The surface that this nanobody covers on its target, a YCII-related domain-containing protein, spans helices, strands and the loops between them. Much of it is hydrophobic, with polar and positively charged side chains set among the nonpolar ones.

Target sequence: MKEFALIFRLKDISDFKPSPEQMQERMNWLGGIAAQNKIVDKGNTLLPSPESAKTIQPNNVVTDGPYTEIKEFISGYLVVKAENIEEAVEMAKGNPIFDQVGGSIEVREVLKRD

Starting nanobody: QVQLVESGGGLVQPGGSLRLSCAASGFTLDDYLDNWVRQPPGKGLEWVSAILRRDGTTYYADSVEGRFTIIRDNDKKMVYLQMTSLKTEDTAVYYCARVDLYDFISGLFFLDPEGQGTQVTVSS

Here is the predicted structure of the unmutated complex.
């Protein structure tokens, strides 16, 4: 099996409100993948605040906050295993993040060295 | 590291009431949801209720809305679930779980109870 990083991005979370439907759906989504033994790395949430993130660029430029382009930031990641990228995409589509403003999941194949 | 300990379960008749407690200790997060989840016999985890630390907003599953009330006491580091009009379908092991708000927002949250839970049995 191949390994795929699922990279979560958000746009603006200032107006975020949890909902009961999302609670159960999120439990079902992650629980389903774990039950199939397809979690390689449970990943981490990445904090977006200026005191929790820095960006380093050429000429010793350091800025506060995550690197943003088009006003989105990486909010977290996890790694799954799948036969191919099409399967990994189908796994990612089940996540309810798409009901939120600006939410996306980028699917990237991990280079295997061993 | 936050530790959550459940208590207050027991045997009650249908229509009865019970109050569950969740004691939190250890490191606390900046913002979070405290949740009650339950595991009925032979079934998977079912989400029951949550309360948002930031503003105290409460959330309930349709199956318990109007019958259960989640209550937070920040000074005592306690979360309660006041249950009324109990039904046999409410029989389960009840767990509390804390989810960091950023984990929930990111789509990566793990609602993974760590305690032993507290048994609630509703039978006539």
């Amino acid at each position: 099996m191949k390994e795929f990083a699922l990279i979560f991005r958000l746009k603006d979370i200032s107006d975020f409100k949890p909902s009961p439907e999302q609670m159960q759906e999120r439990m079902n989504w992650l629980g389903g993948i774990a039950a199939q033994n397809k979690i390689v790395d449970k990943g981490n949430t990445l904090l977006p605040s200026p005191e929790s993130a820095k960006t380093i660029q050429p000429n010793n430029v350091v800025t506060d906050g995550p690197y943003t382009e088009i006003k989105e930031f990486i909010s977290g990641y996890l790694v799954v295993k799948a036969e191919n990228i099409e399967e990994a995409v189908e796994m990612a589509k089940g996540n309810p993040i798409f009901d939120q403003v600006g939410g996306s999941i980028e699917v990237r194949e991990v280079l295997k060295r061993d | 590291q936050v530790q959550l300990v459940e208590s207050g379960g027991g045997l009650v008749q249908p229509g009865g009431s019970l109050r569950l407690s969740c004691a939190a200790s250890g490191f606390t997060l900046d913002d979070y949801l405290d949740n009650w989840v339950r595991q009925p016999p032979g079934k998977g985890l079912e989400w029951v209720s949550a309360i948002l630390r930031r503003d105290g907003t409460t959330y309930y599953a349709d199956s318990v809305e109007g019958r259960f009330t989640i209550i937070r006491d920040n000074d005592k580091k306690m979360v309660y679930l006041q249950m009324t009009s109990l039904k046999t379908e409410d029989t389960a092991v009840y767990y509390c779980a804390r989810v960091d708000l950023y984990d929930f927002i990111s789509g990566l949250f793990f609602l993974d109870p760590e305690g032993q839970g507290t048994q609630v049995t509703v039978s006539s």

Nothing here is measured: the structures are predicted, and every judgment of binding is inferred from them. Residues are numbered sequentially along each chain, not by an antibody scheme. Each mutant is made from the parent sequence, the best design so far, and all swaps are in the binder.

The first mutant carries F104L, F109M and F110W. In the parent, F104 lies against target F16, P18, M23 and R26, F109 against M23, R26 and M27, and F110 against L30 and K42. Predicted binding is essentially unchanged. The smaller residues give up some helix packing, while W110 adds target I39 and a hydrogen bond to the K42 backbone, so losses and gains may cancel.

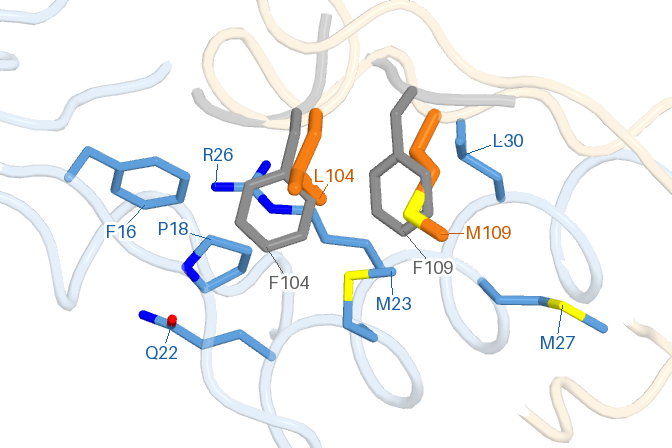
F104L and F109M beside target F16, M23, R26 and M27, with old side chains gray, new ones orange and target residues blue. In every panel, a dashed line is a polar contact in that particular model; the text counts only contacts that most of the models share.

Y102D, F104W and G107S alter the tyrosine resting on target I13, L47 and P48, the phenylalanine beside M23, and a glycine whose backbone bonds to N95. This is a far poorer predicted binder. It adopts a different pose, with D102 salt-bridged to target K17, W104 reaching F8 and S107 lacking a stable partner. An ion pair may be a poor substitute for the tyrosine's packing.

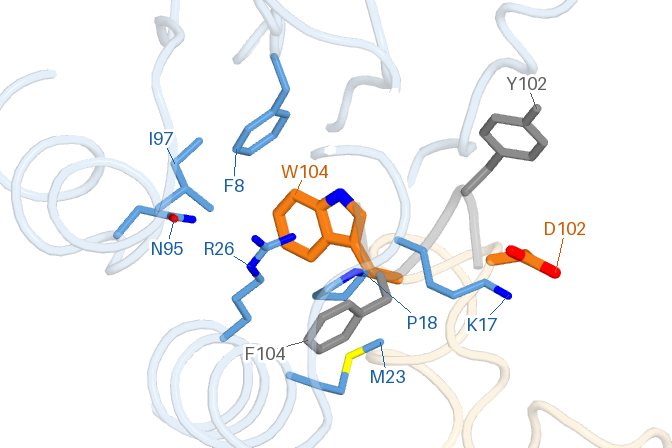
F104W and Y102D with target F8, K17, M23 and R26.

L101I, I105M and S106L come next. Binder L101 grazes target F16, I105 touches I13 and F16, and S106 sits by S75 and hydrogen-bonds to T45. The mutant is predicted to bind about as well as the parent. L106 reaches target F8, L10 and I97, but binder L108 leaves G76 and Y77, possibly offsetting the added burial.

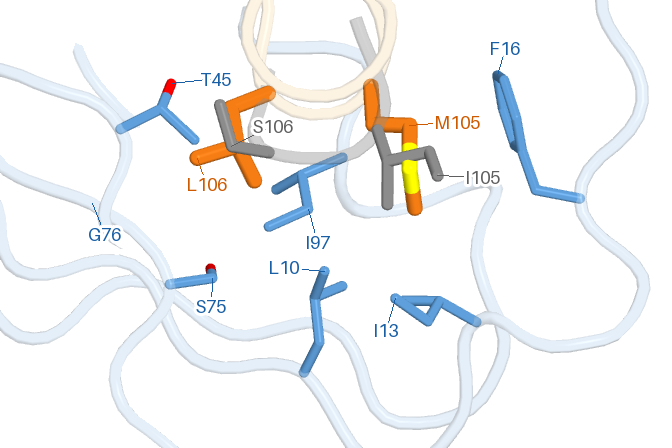
S106L and I105M among target L10, I13, F16, T45 and I97.

D103G, S106I and G107Y replace both residues that hydrogen-bond to target T45, along with the glycine bonded to N95. Together they are expected to hurt. I106 meets target F8 and L10, and Y107 spreads over R26, W29 and P96, yet G103 hardly reaches T45. Losing the polar anchors may outweigh the new packing.

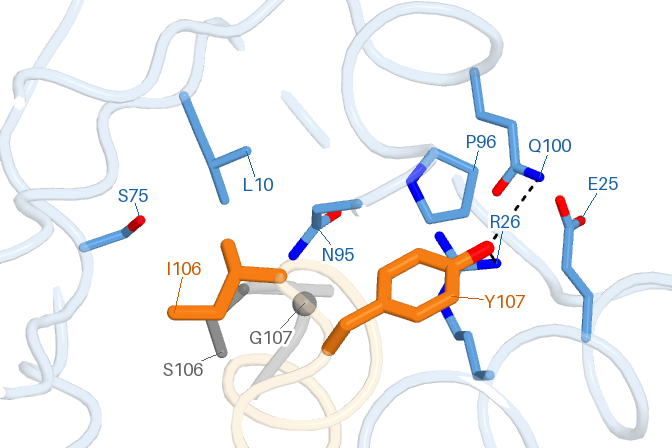
S106I and G107Y near target L10, R26, S75 and P96.

Y102S and G107T change the ring on target I13, L47 and P48 and the glycine beside N95. Predicted binding is greatly reduced. No reliable pose emerges, so there are no contacts to interpret. The loop may need the ring, the conformational freedom of glycine, or both.

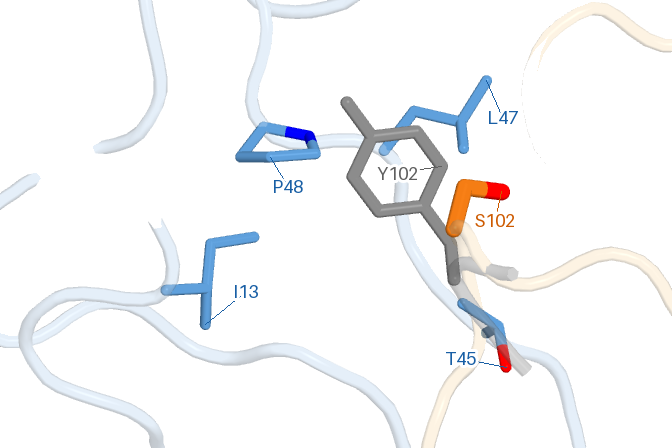
Y102S, laid onto the parent's pose, with target I13, T45, L47 and P48.

L108K and F109L affect a leucine on target F8, G76, Y77 and L78 and the phenylalanine on M23, R26 and M27. The pair makes little difference to predicted binding. L109 moves to target L30, and K108 still touches F8 and L78, probably through the hydrocarbon part of its side chain.

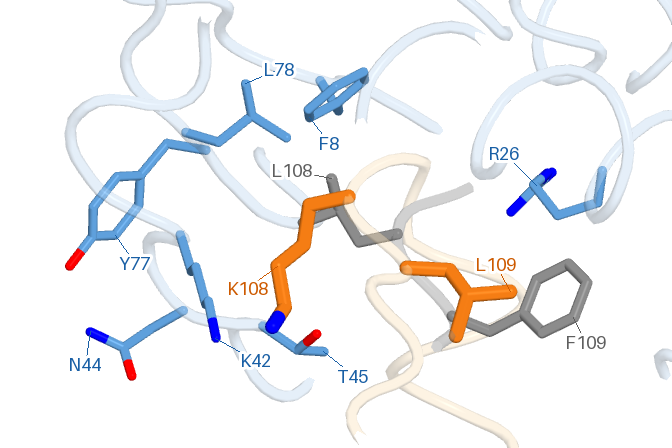
L108K and F109L with target F8, R26, N44, T45 and L78.

F104L and L111V shrink the residue on target F16, P18, M23 and R26 and a leucine on M27. The mutant is predicted to bind worse. Both new residues keep the same partners, so the contacts do not explain the result.

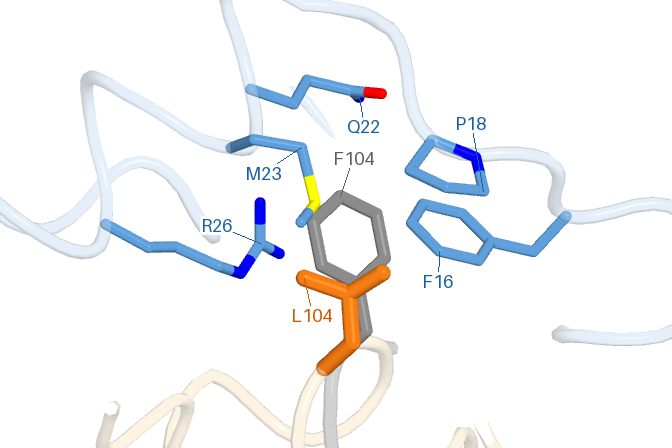
F104L against target F16, P18, M23 and R26.

L101I, F104L and S106I combine swaps at the residue grazing target F16, the ring between F16 and R26, and the serine bonded to T45. Predicted binding is improved, and this mutant becomes the parent sequence. I101 settles against target F16, L104 keeps F16 and M23, and I106 contacts F8, T45, S75 and I97 while its backbone bonds to N95. Binder D55 also gains a salt bridge to target K17. Hydrophobic burial at 106 plausibly contributes, but each swap has already appeared without benefit, so the combination seems to matter.

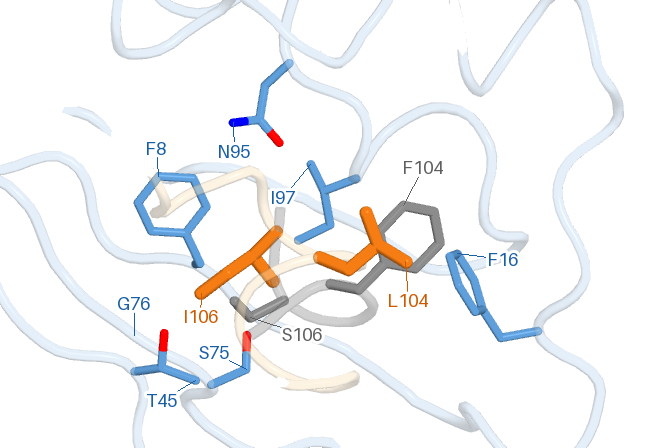
S106I and F104L among target F8, F16, T45, S75 and I97.

R54S, I101L and F109M are made on this new parent, where R54 bonds to the backbone of target S14 and F16, I101 touches F16, and F109 touches M27. They are expected to hurt considerably. L101 retains target F16 and M109 shifts to R26, but S54 has no lasting contact, making the lost arginine bonds a likely cause.

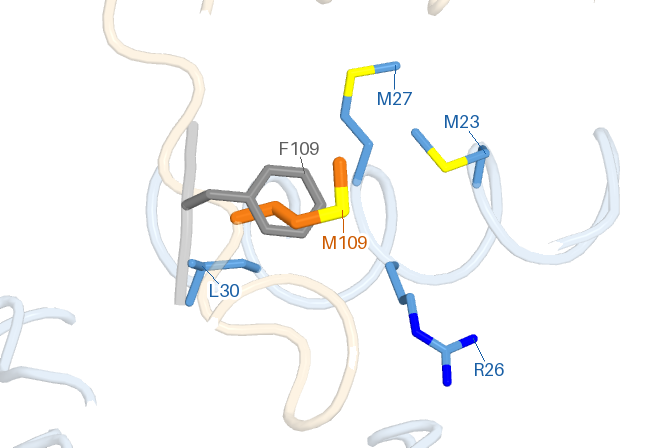
F109M beside target M23, R26, M27 and L30.

L104F and I106S restore starting residues at the sites facing target F16 and F8, respectively, while L111S replaces the leucine on M27. The result is a poorer predicted binder. F104 regains target P18 and R26, but S106 packs only against F8, and S111 merely brushes L30 and G31. The serines probably bury too little nonpolar surface.

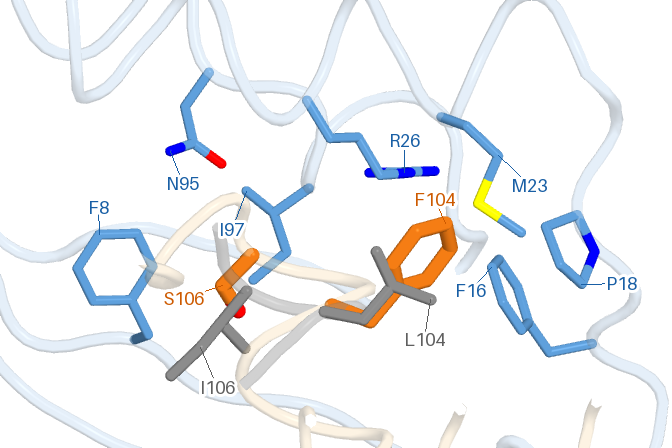
I106S and L104F with target F8, F16, P18, R26 and I97.

I105F, F109V and L111V change an isoleucine nestled against target L10, I13 and F16, and two residues on M27. Predicted binding is reduced. V109 keeps target M27, but V111 loses it, and F105 gives up L10 and a backbone bond to I97, bonding instead to R26 and Q100. Either a poorly fitting ring at 105 or the shorter reach at 111 could be responsible.

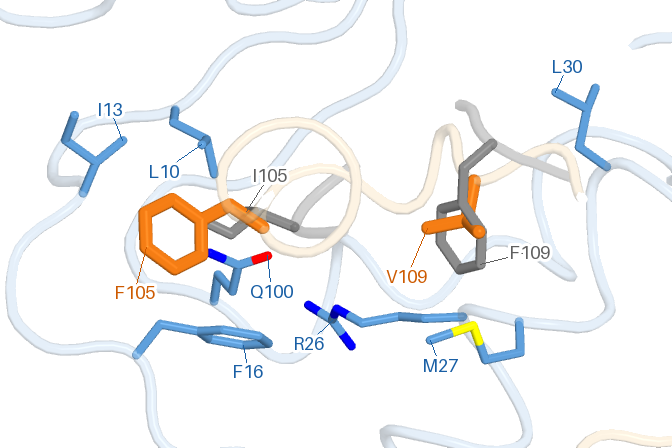
I105F and F109V near target L10, I13, F16 and M27.

Y102I, I105W and F110I involve the tyrosine on target I13, L47 and P48, the isoleucine on L10, I13 and F16, and the phenylalanine now on L30, G31 and A34. This mutant is predicted to bind much worse. I102 loses target I13 and L47, W105 lies on F16 and P18, and I110 scarcely meets L30, suggesting a poorer fit at all three sites.

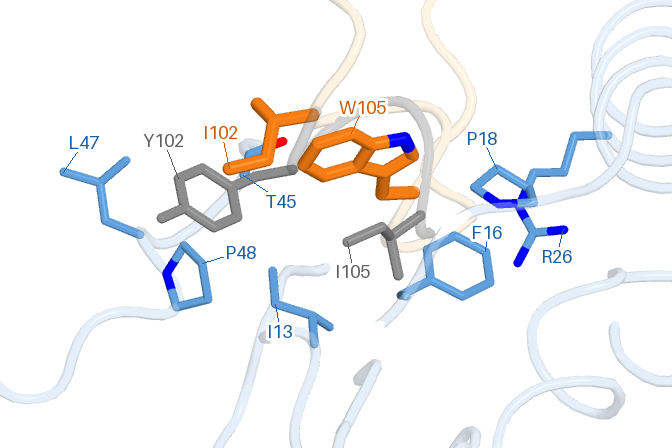
I105W and Y102I with target I13, F16, P18, L47 and P48.

R54L, D55V and I105Y replace the arginine bonded to the target backbone, the aspartate paired with K17, and the isoleucine by L10 and I13. Predicted binding is sharply reduced. Neither L54 nor V55 holds on to the target, and Y105 keeps only F16. Nonpolar side chains cannot reproduce those polar links, which probably accounts for part of the loss.

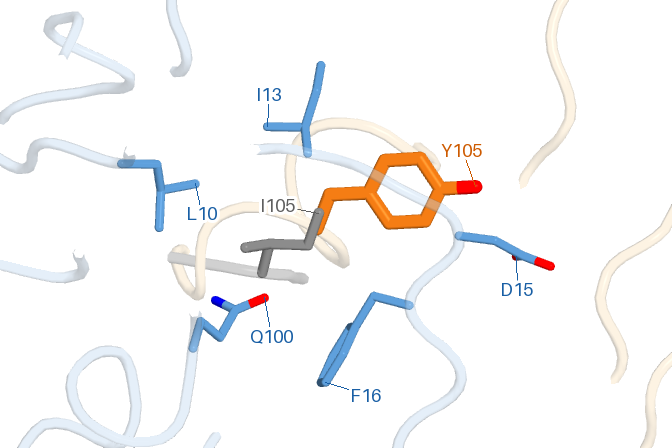
I105Y beside target L10, I13 and F16.

D103L and I106K exchange the aspartate bonded to target T45 and the isoleucine against F8, T45, S75 and I97. A much poorer predicted binder results. L103 loses the hydrogen bond, and K106 bonds to target S75 but leaves T45 and I97. Placing a charge in this largely nonpolar site is likely to be costly.

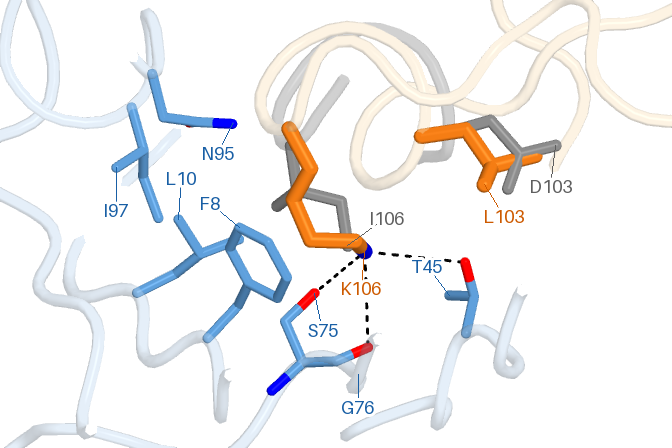
I106K and D103L among target F8, T45, S75 and I97.

I101L, I105R and F109M alter the two isoleucines on target F16 and the phenylalanine on M27. These swaps are expected to hurt badly. R105 nevertheless keeps its packing and bonds to the backbone of target D12, I13 and S14, while binder I106 loses F8 and N95. The new bonds may not repay the cost of burying arginine and disturbing its neighbor.

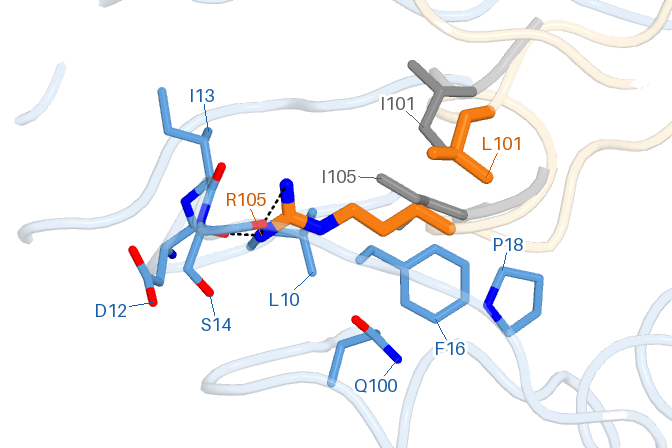
I105R and I101L with target D12, I13, S14 and F16.

D100S and F110W change an aspartate with no persistent target contact and the phenylalanine on target L30, G31 and A34. The pair is expected to help and is carried forward. The pose shifts: W110 spans target L30, K42 and L78, and binder V37 gains M27, although the salt bridge to K17 is lost. The larger ring may bridge helix and strand, but F110W also appeared in a neutral mutant, and D100S could contribute indirectly.

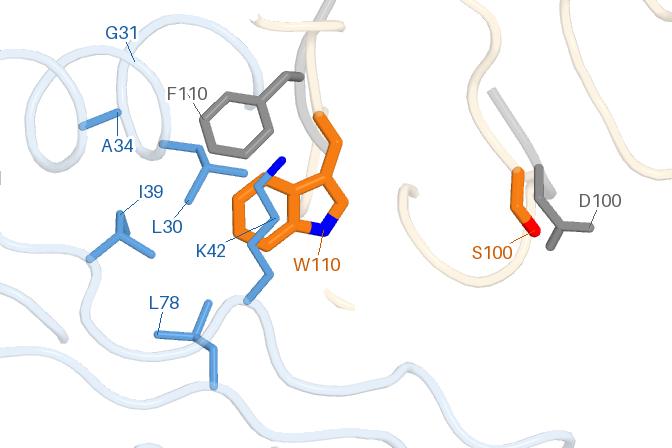
F110W and D100S with target L30, A34, K42 and L78.

This last mutant is the best design overall. It carries D100S, L101I, F104L, S106I and F110W, has a confidently modelled interface, and is predicted to bind far better than the start.

Final nanobody: QVQLVESGGGLVQPGGSLRLSCAASGFTLDDYLDNWVRQPPGKGLEWVSAILRRDGTTYYADSVEGRFTIIRDNDKKMVYLQMTSLKTEDTAVYYCARVSIYDLIIGLFWLDPEGQGTQVTVSS

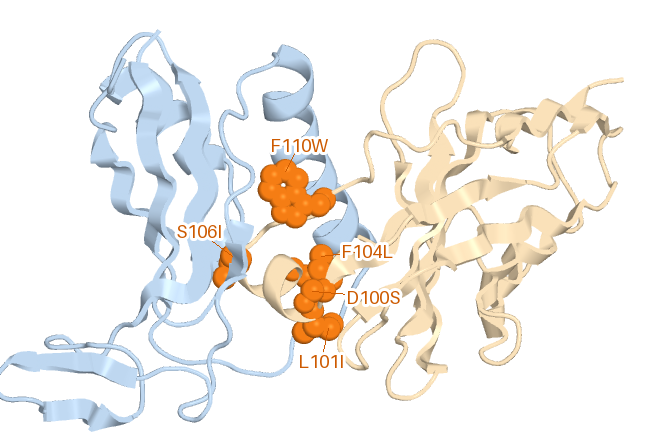
The final complex, with the target pale blue, the binder pale orange and side chains that differ from the start as orange spheres.

The predictions favor a mostly hydrophobic binder loop from 102 to 110, supported by L33, V37, L45, W47 and Y59 along the target stretch from P18 to M27. Because swaps always come in groups, preferences at single positions remain inferences. The favored loop has tyrosine at 102 for target L47 and P48, aspartate at 103 for T45, and a medium-sized nonpolar residue at 105 for I13 and F16. Isoleucine at 106, in company with binder I101 and L104, fills the site around target F8 and I97. Glycine stays at 107, and a large aromatic at 110, best as tryptophan alongside S100, covers target L30. Binder positions 108 and 109 appear more tolerant. The predictions disfavor aromatics at 105, positive charge at 105 or 106, shorter side chains at 111, and the loss of binder R54, Y102, D103 or G107, even when the mutant makes new contacts elsewhere.